# Side-chain replacements in a nanobody against ISS34_01865

The target is the bacterial UPF0235 protein ISS34_01865: MNEILQIRVMPRAKRNKVQIQSGGYRVYLTAPPVEGKANKALLEILAEYLNVKRSRLEIIRGERSMNKVIRINKGR

The starting binder is a 115-residue nanobody: QVQLQESGGGLVQAGGSLRLSCAASGSVFSKYVMTWYRQAPGKQREWVATMFPSGEIQYASSVEGRFTLSRDNAKNTVYLQMNSLKPEDTAVYYCNLLQDGVFYWGQGTQVTVSS

Computed backbone of the complex, before any changes:
């Protein structure tokens, strides 16, 4: 069974940070909200914080939104 | 098979302390994200505290300064030290582990704080 994360992205932050909150994660990124760059940085920081392979993280909703849904795919 | 068992709940007067434990079998806590949640009757489950694999710890603002999360790797057990307890801390407390894309939950332990 694959798990779902609710993500709120905060771009142009002073530093990268993952903050837990009820109902999901708030992720601060230094990257500007430029197509693709913020999403790449988001997946990299989540993989690091959660100790999950980057390849298992998939944005399934909100690719161009600050409110995203990310699926953690099971490994092999 | 990952199994989590919470313990240490009970009845305590306001201002008192309790220490909750979450023991794991079939897993190694230090490798994964461990979280305490709580749920009071009629309310949604509320995040309390998280320990990341790096050892970084985050607390909900409602408990910061009063609750302390710690880990004993030899016992594969995580502790939530709860000081200065208030009636609003009354809830069932659940421990949670994110392993390999799956959330695992304990059965919960009841904490009741009387005024």
């Amino acid at each position: 069974m694959n798990e779902i994360l609710q993500i709120r992205v905060m771009p142009r932050a002073k530093r990268n940070k993952v903050q837990i909150q009820s109902g999901g994660y708030r992720v601060y990124l230094t990257a500007p909200p430029v197509e693709g760059k913020a999403n790449k940085a988001l997946l990299e920081i989540l993989a690091e914080y959660l100790n999950v392979k980057r390849s298992r993280l998939e944005i399934i909703r909100g690719e161009r939104s600050m409110n995203k849904v990310i699926r953690i795919n099971k490994g092999r | 098979q990952v199994q989590l068992q919470e313990s240490g709940g009970g009845l305590v007067q306001a201002g008192g302390s309790l220490r909750l434990s979450c023991a794991a079998s079939g897993s190694v806590f230090s490798k994964y994200v461990m979280t305490w949640y709580r749920q009071a009757p009629g309310k949604q489950r509320e995040w309390v505290a998280t320990m990341f694999p790096s050892g970084e710890i985050q607390y909900a603002s409602s408990v910061e300064g009063r609750f302390t999360l710690s880990r004993d790797n030899a016992k594969n057990t995580v502790y939530l030290q709860m000081n200065s307890l208030k009636p609003e801390d009354t809830a069932v407390y659940y421990c949670n582990l994110l392993q390999d894309g799956v959330f695992y939950w304990g059965q919960g332990t009841q904490v009741t704080v009387s005024s």

Numbering is sequential along each chain, with no antibody scheme. The site spans the target's strand residues Glu3, Val18, Ile20, Gln21 and Ile72, helical Tyr49 and Leu50, and Asn51 in a loop. The nanobody reaches it with its binding loops (CDR1 to CDR3) and framework Trp47.

All structures and effects here come from computer prediction, not measurement. Each trial alters the reference, meaning the best design so far, and is compared with it. Replacements are always in the binder.

## Leu98Trp + Asp100Lys + Val102Tyr

What follows from enlarging CDR3 and reversing a charge? The variant is far less likely to bind, by the model, and has no reliable placement. In the reference, Leu98 rests against the target's Leu50 and Ile72, Val102 meets its Lys74, and Asp100 grazes Arg56 and Lys74. Crowding or charge repulsion could be responsible.

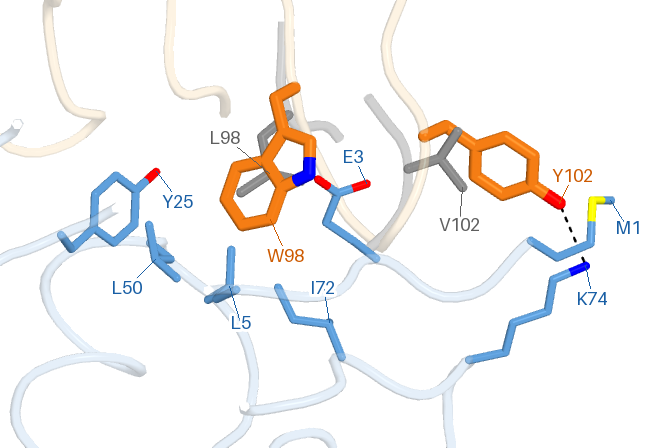
Leu98Trp and Val102Tyr near the target's Leu50, Ile72 and Lys74, with old side chains gray, new ones orange and target residues blue. In every panel, a dashed line is a polar contact in that particular model; the text goes by what most predictions agree on, which may be fewer bonds.

## Val33Asp + Phe52Ile + Phe103Val

How does a replacement in each loop fare? It comes out far behind in the prediction, without a dependable complex. Val33 normally touches the target's Leu50, Phe52 its Ile20 and Tyr49, and Phe103 its Glu3. Putting a charge beside leucine and removing aromatic rings may both be costly.

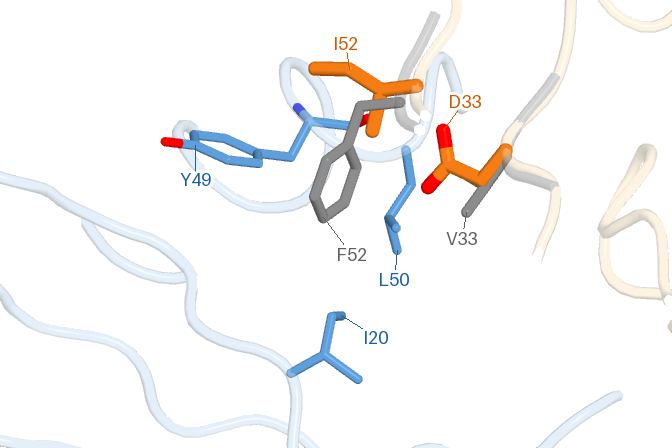
Val33Asp and Phe52Ile, overlaid on the reference pose, with the target's Ile20, Tyr49 and Leu50.

## Ile57Leu

Does moving a side-chain branch in CDR2 matter? The prediction is essentially unchanged, and the reference stays. Neither residue keeps a lasting contact with the target.

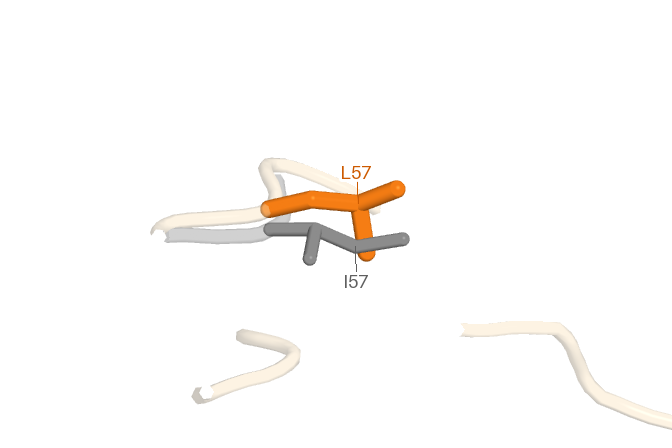
Ile57Leu, with no target residue near enough to show.

## Glu56Asp

What does shortening this CDR2 acid do? The predicted effect is negative. Glu56 hydrogen-bonds to the target's Tyr49, whereas aspartate has no stable partner. The charge is the same, so reach is probably what matters.

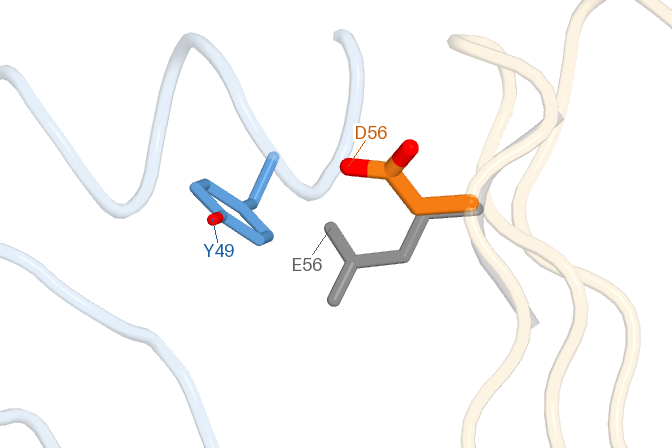
Glu56Asp beside the target's Tyr49.

## Phe52Tyr + Leu98Phe + Phe103Leu

Can these hydrophobic positions take other shapes? This combination is a much poorer predicted binder, and its position is uncertain. It adds a hydroxyl where Phe52 meets the target's Ile20 and Tyr49, adds bulk near Leu50, and removes the ring beside Glu3. The individual costs cannot be separated.

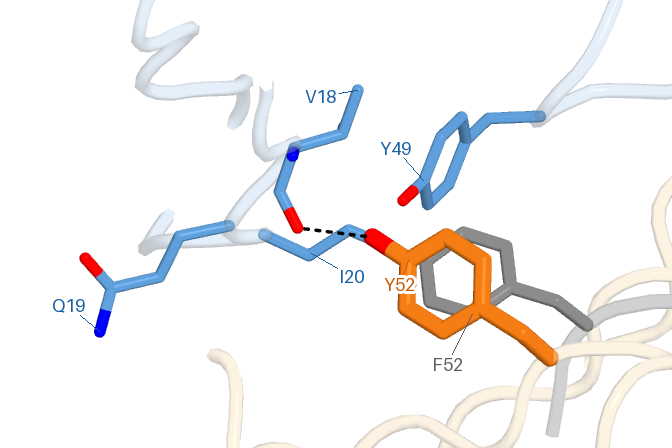
Phe52Tyr with the target's Val18, Gln19, Ile20 and Tyr49.

## Thr50Asn + Phe52Val + Gly101Asp

What happens when CDR2 loses nonpolar surface and CDR3 gains an acid? The predicted effect is strongly negative, with no clear binding arrangement. Thr50 and Phe52 both cover the target's Ile20, which asparagine and valine may do less well. Gly101 only brushes the target, including Glu3, which could repel aspartate.

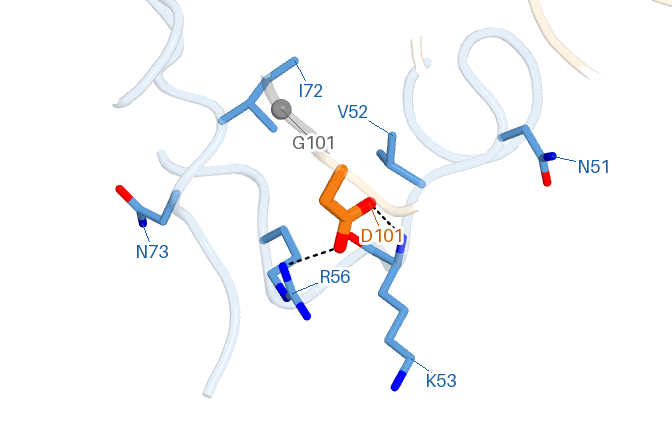
Gly101Asp near the target's Val52, Lys53, Arg56 and Ile72.

## Val33Pro

How does proline fare in CDR1? It comes out about level in the prediction and is not kept. Like valine, it lies against the target's Leu50, suggesting that either small nonpolar residue serves.

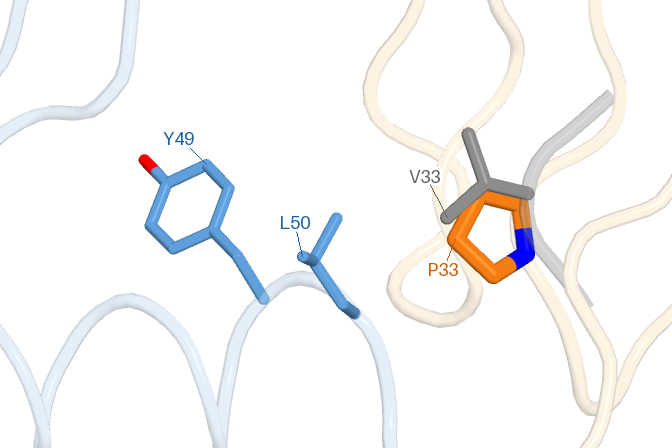
Val33Pro beside the target's Tyr49 and Leu50.

## Gly101His

What does a ring at this CDR3 position do? The variant is a better predicted binder and becomes the reference. Where glycine hardly reaches the target, histidine nestles against Val52, Arg56 and Ile72 and hydrogen-bonds to the Lys53 backbone. A flat, polar ring plausibly suits this mixed surface.

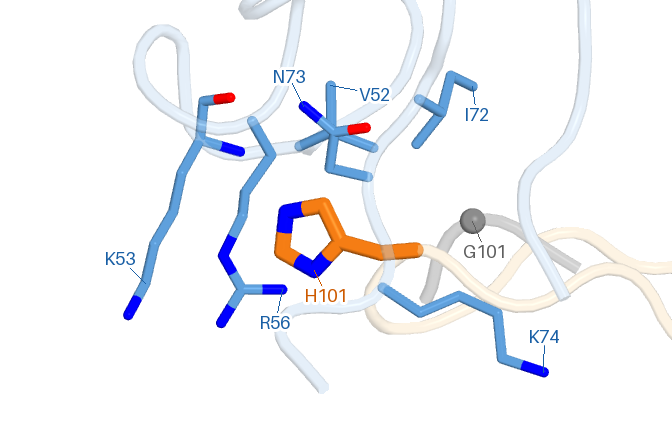
Gly101His with the target's Val52, Lys53, Arg56 and Ile72.

## Pro53Tyr + His101Lys + Phe103Leu

What comes of adding a ring in CDR2 and removing those at 101 and 103? The design falls far behind in the prediction and cannot be placed reliably. Here Pro53 only skims the target's Tyr49 and Asn51. Lysine might be repelled by the target's Arg56, and leucine alters the contact with Glu3, but no cause is isolated.

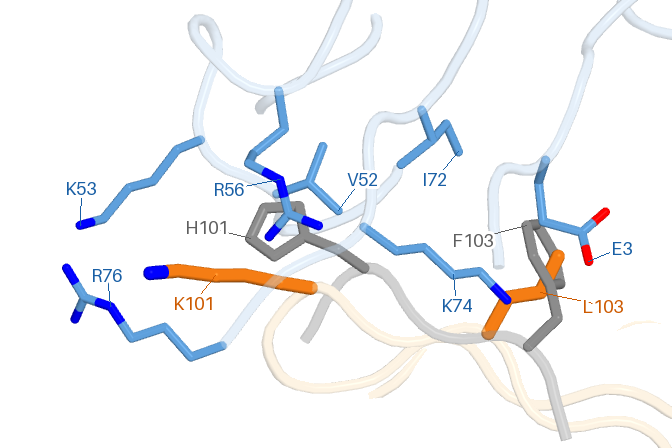
His101Lys and Phe103Leu near the target's Glu3, Lys53, Arg56 and Ile72.

## Phe52Trp + Pro53Asn + Phe103Arg

How do a larger ring and more polar side chains combine? By the model, the variant is much less likely to bind. Trp52 keeps the target's Ile20 and Tyr49 and also reaches Val18, Tyr25 and Leu50. Arg103 forms a salt bridge with Glu3, while Asn53 remains marginal. The binder's His101 loses Ile72, but the contacts do not clearly explain so large a drop.

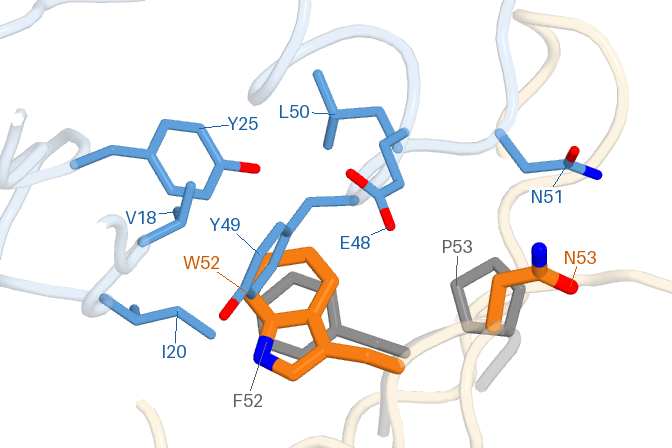
Phe52Trp and Pro53Asn among the target's Val18, Ile20, Tyr25, Tyr49, Leu50 and Asn51.

## Phe103Trp

Does a bigger aromatic late in CDR3 matter? The predicted effect is neutral, so phenylalanine stays. Both rings lean on the target's Glu3, and the extra surface brings no evident benefit.

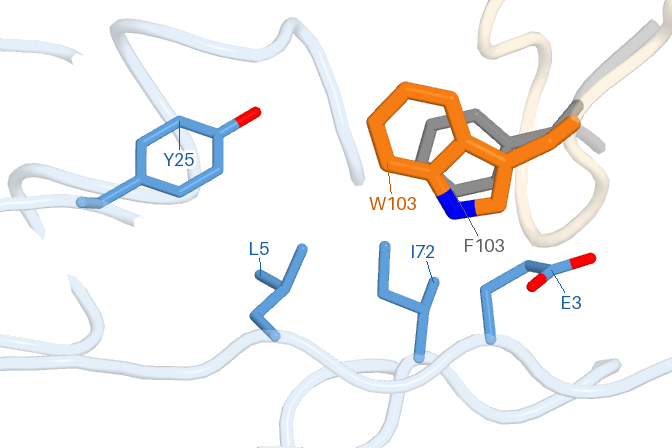
Phe103Trp with the target's Glu3, Leu5, Tyr25 and Ile72.

## Phe52Ile

What does this CDR2 replacement do alone? It gives a far poorer predicted binder with no trustworthy placement. Isoleucine is also hydrophobic, so the shape and reach of phenylalanine against the target's Ile20 and Tyr49 seem to matter. This replacement might also account for the earlier Val33Asp + Phe52Ile + Phe103Val result.

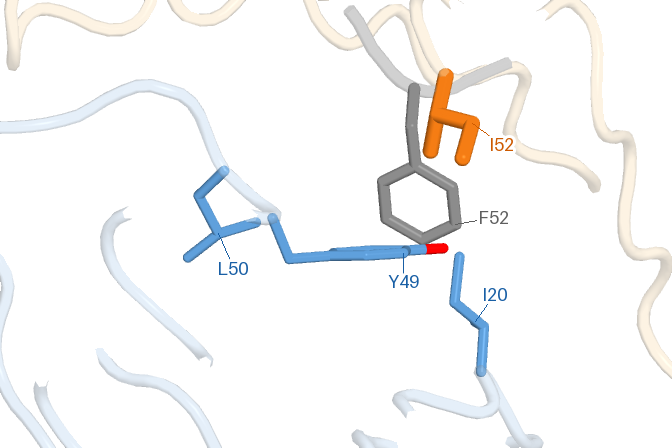
Phe52Ile with the target's Ile20, Tyr49 and Leu50.

## His101Ile

How does a purely hydrophobic side chain fare here? The prediction puts it far behind and settles on no firm complex. Isoleucine cannot make histidine's hydrogen bond to the target's Lys53 backbone. Glycine lacks that bond too and is tolerated, so the branched shape may also crowd the site or strain CDR3.

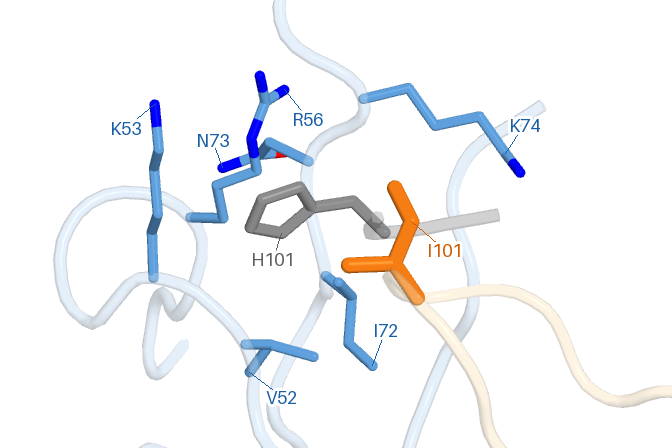
His101Ile near the target's Val52, Lys53, Arg56 and Ile72.

## Gln58Tyr

What follows from trading this CDR2 amide for a ring? The predicted effect is strongly negative, and the binding geometry is uncertain. Gln58 hydrogen-bonds to the backbone of the target's Val18 and Ile20. Its amide can both donate and accept along a strand edge, a pairing tyrosine probably cannot reproduce.

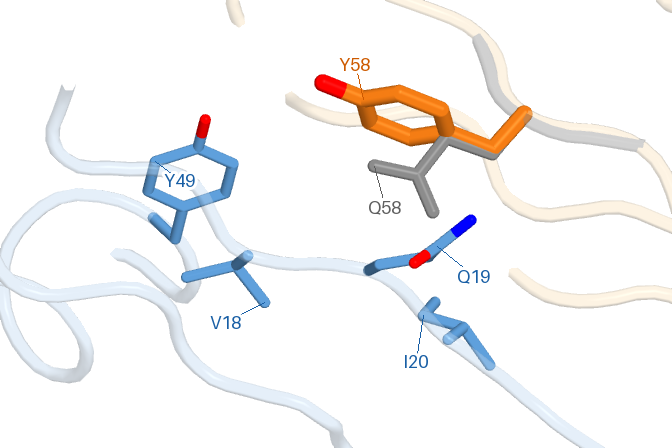
Gln58Tyr, overlaid on the reference pose, with the target's Val18, Gln19, Ile20 and Tyr49.

## Phe29Ser + Asp100Asn + His101Gly

What happens when glycine returns alongside new polar residues in CDR1 and CDR3? The variant comes out ahead in the prediction and becomes the reference. Asp100 has no lasting contact in the previous reference, but Asn100 hydrogen-bonds to the target's Arg56, including through backbone. Gly101 gives up histidine's close contacts, and position 29 stays disengaged.

Elsewhere, the binder's Trp47 gains contact and a backbone hydrogen bond with the target's Ser22, while Lys31 loses its bond to Asn51. Asn100 is a plausible contributor, but no trial tests it alone.

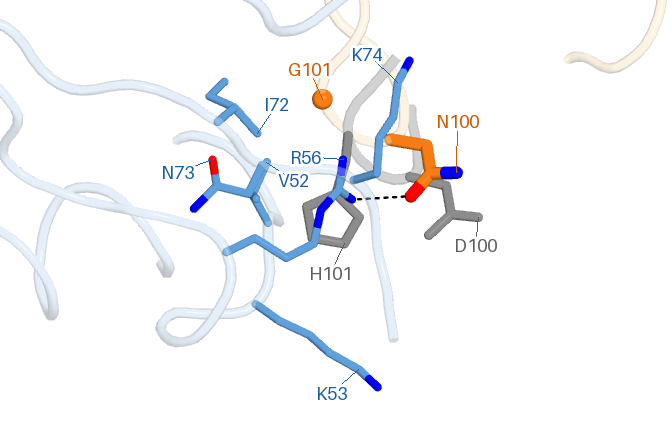
His101Gly and Asp100Asn near the target's Val52, Lys53, Arg56 and Ile72.

## Leu98Met + Asn100Ala + Gly101Lys

How does CDR3 respond to longer chains around an alanine? The variant is far less likely to bind, by the model, and lacks a convincing placement. Methionine alters the fit against the target's Leu50, alanine removes the side-chain bond to Arg56, and lysine brings like charge near that arginine. Any of these could contribute.

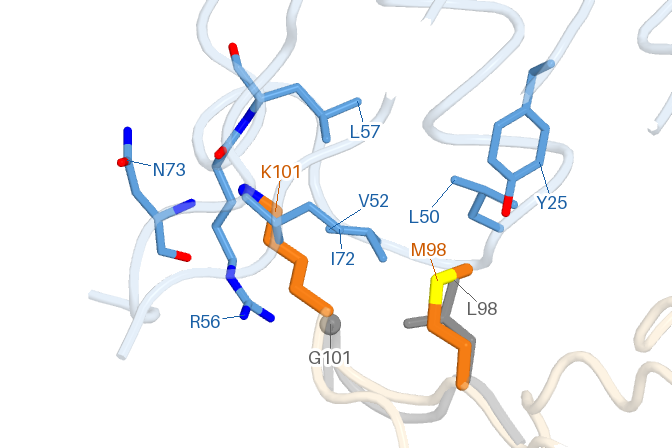
Gly101Lys and Leu98Met, overlaid on the reference pose, with the target's Leu50, Val52, Arg56 and Ile72.

## The final design and what the target wants

The best design overall is: QVQLQESGGGLVQAGGSLRLSCAASGSVSSKYVMTWYRQAPGKQREWVATMFPSGEIQYASSVEGRFTLSRDNAKNTVYLQMNSLKPEDTAVYYCNLLQNGVFYWGQGTQVTVSS

It differs from the start only by Phe29Ser + Asp100Asn. It is a much better predicted binder, with a moderately confident interface.

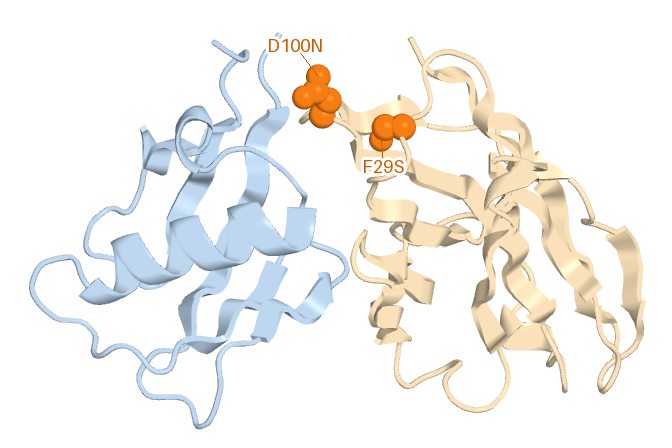
The final complex, with the target pale blue, the binder pale orange and side chains that differ from the start as orange spheres.

The predictions favor keeping CDR2's chemistry: Phe52 against the target's Ile20 and Tyr49, Glu56 long enough to reach Tyr49, and the Gln58 amide along the Val18 and Ile20 backbone. The binder's Trp47 and Thr50 also cover Ile20, and Lys31 and Pro53 meet Asn51.

Against the target's Leu50, they favor nonpolar residues: valine or proline at binder position 33, and leucine at 98, though alternatives there are tested only in combinations. Phenylalanine or tryptophan at 103 suits the target's Glu3. Near its Arg56, the favored pairs are Asn100 with Gly101 or, less strongly, Asp100 with His101.

The predictions argue against isoleucine at 52 or 101, aspartate at 56 and tyrosine at 58. Charged residues at 101 appear only in poorly performing combinations, so they warrant caution. Extra contacts alone, even a salt bridge, do not ensure a better predicted binder.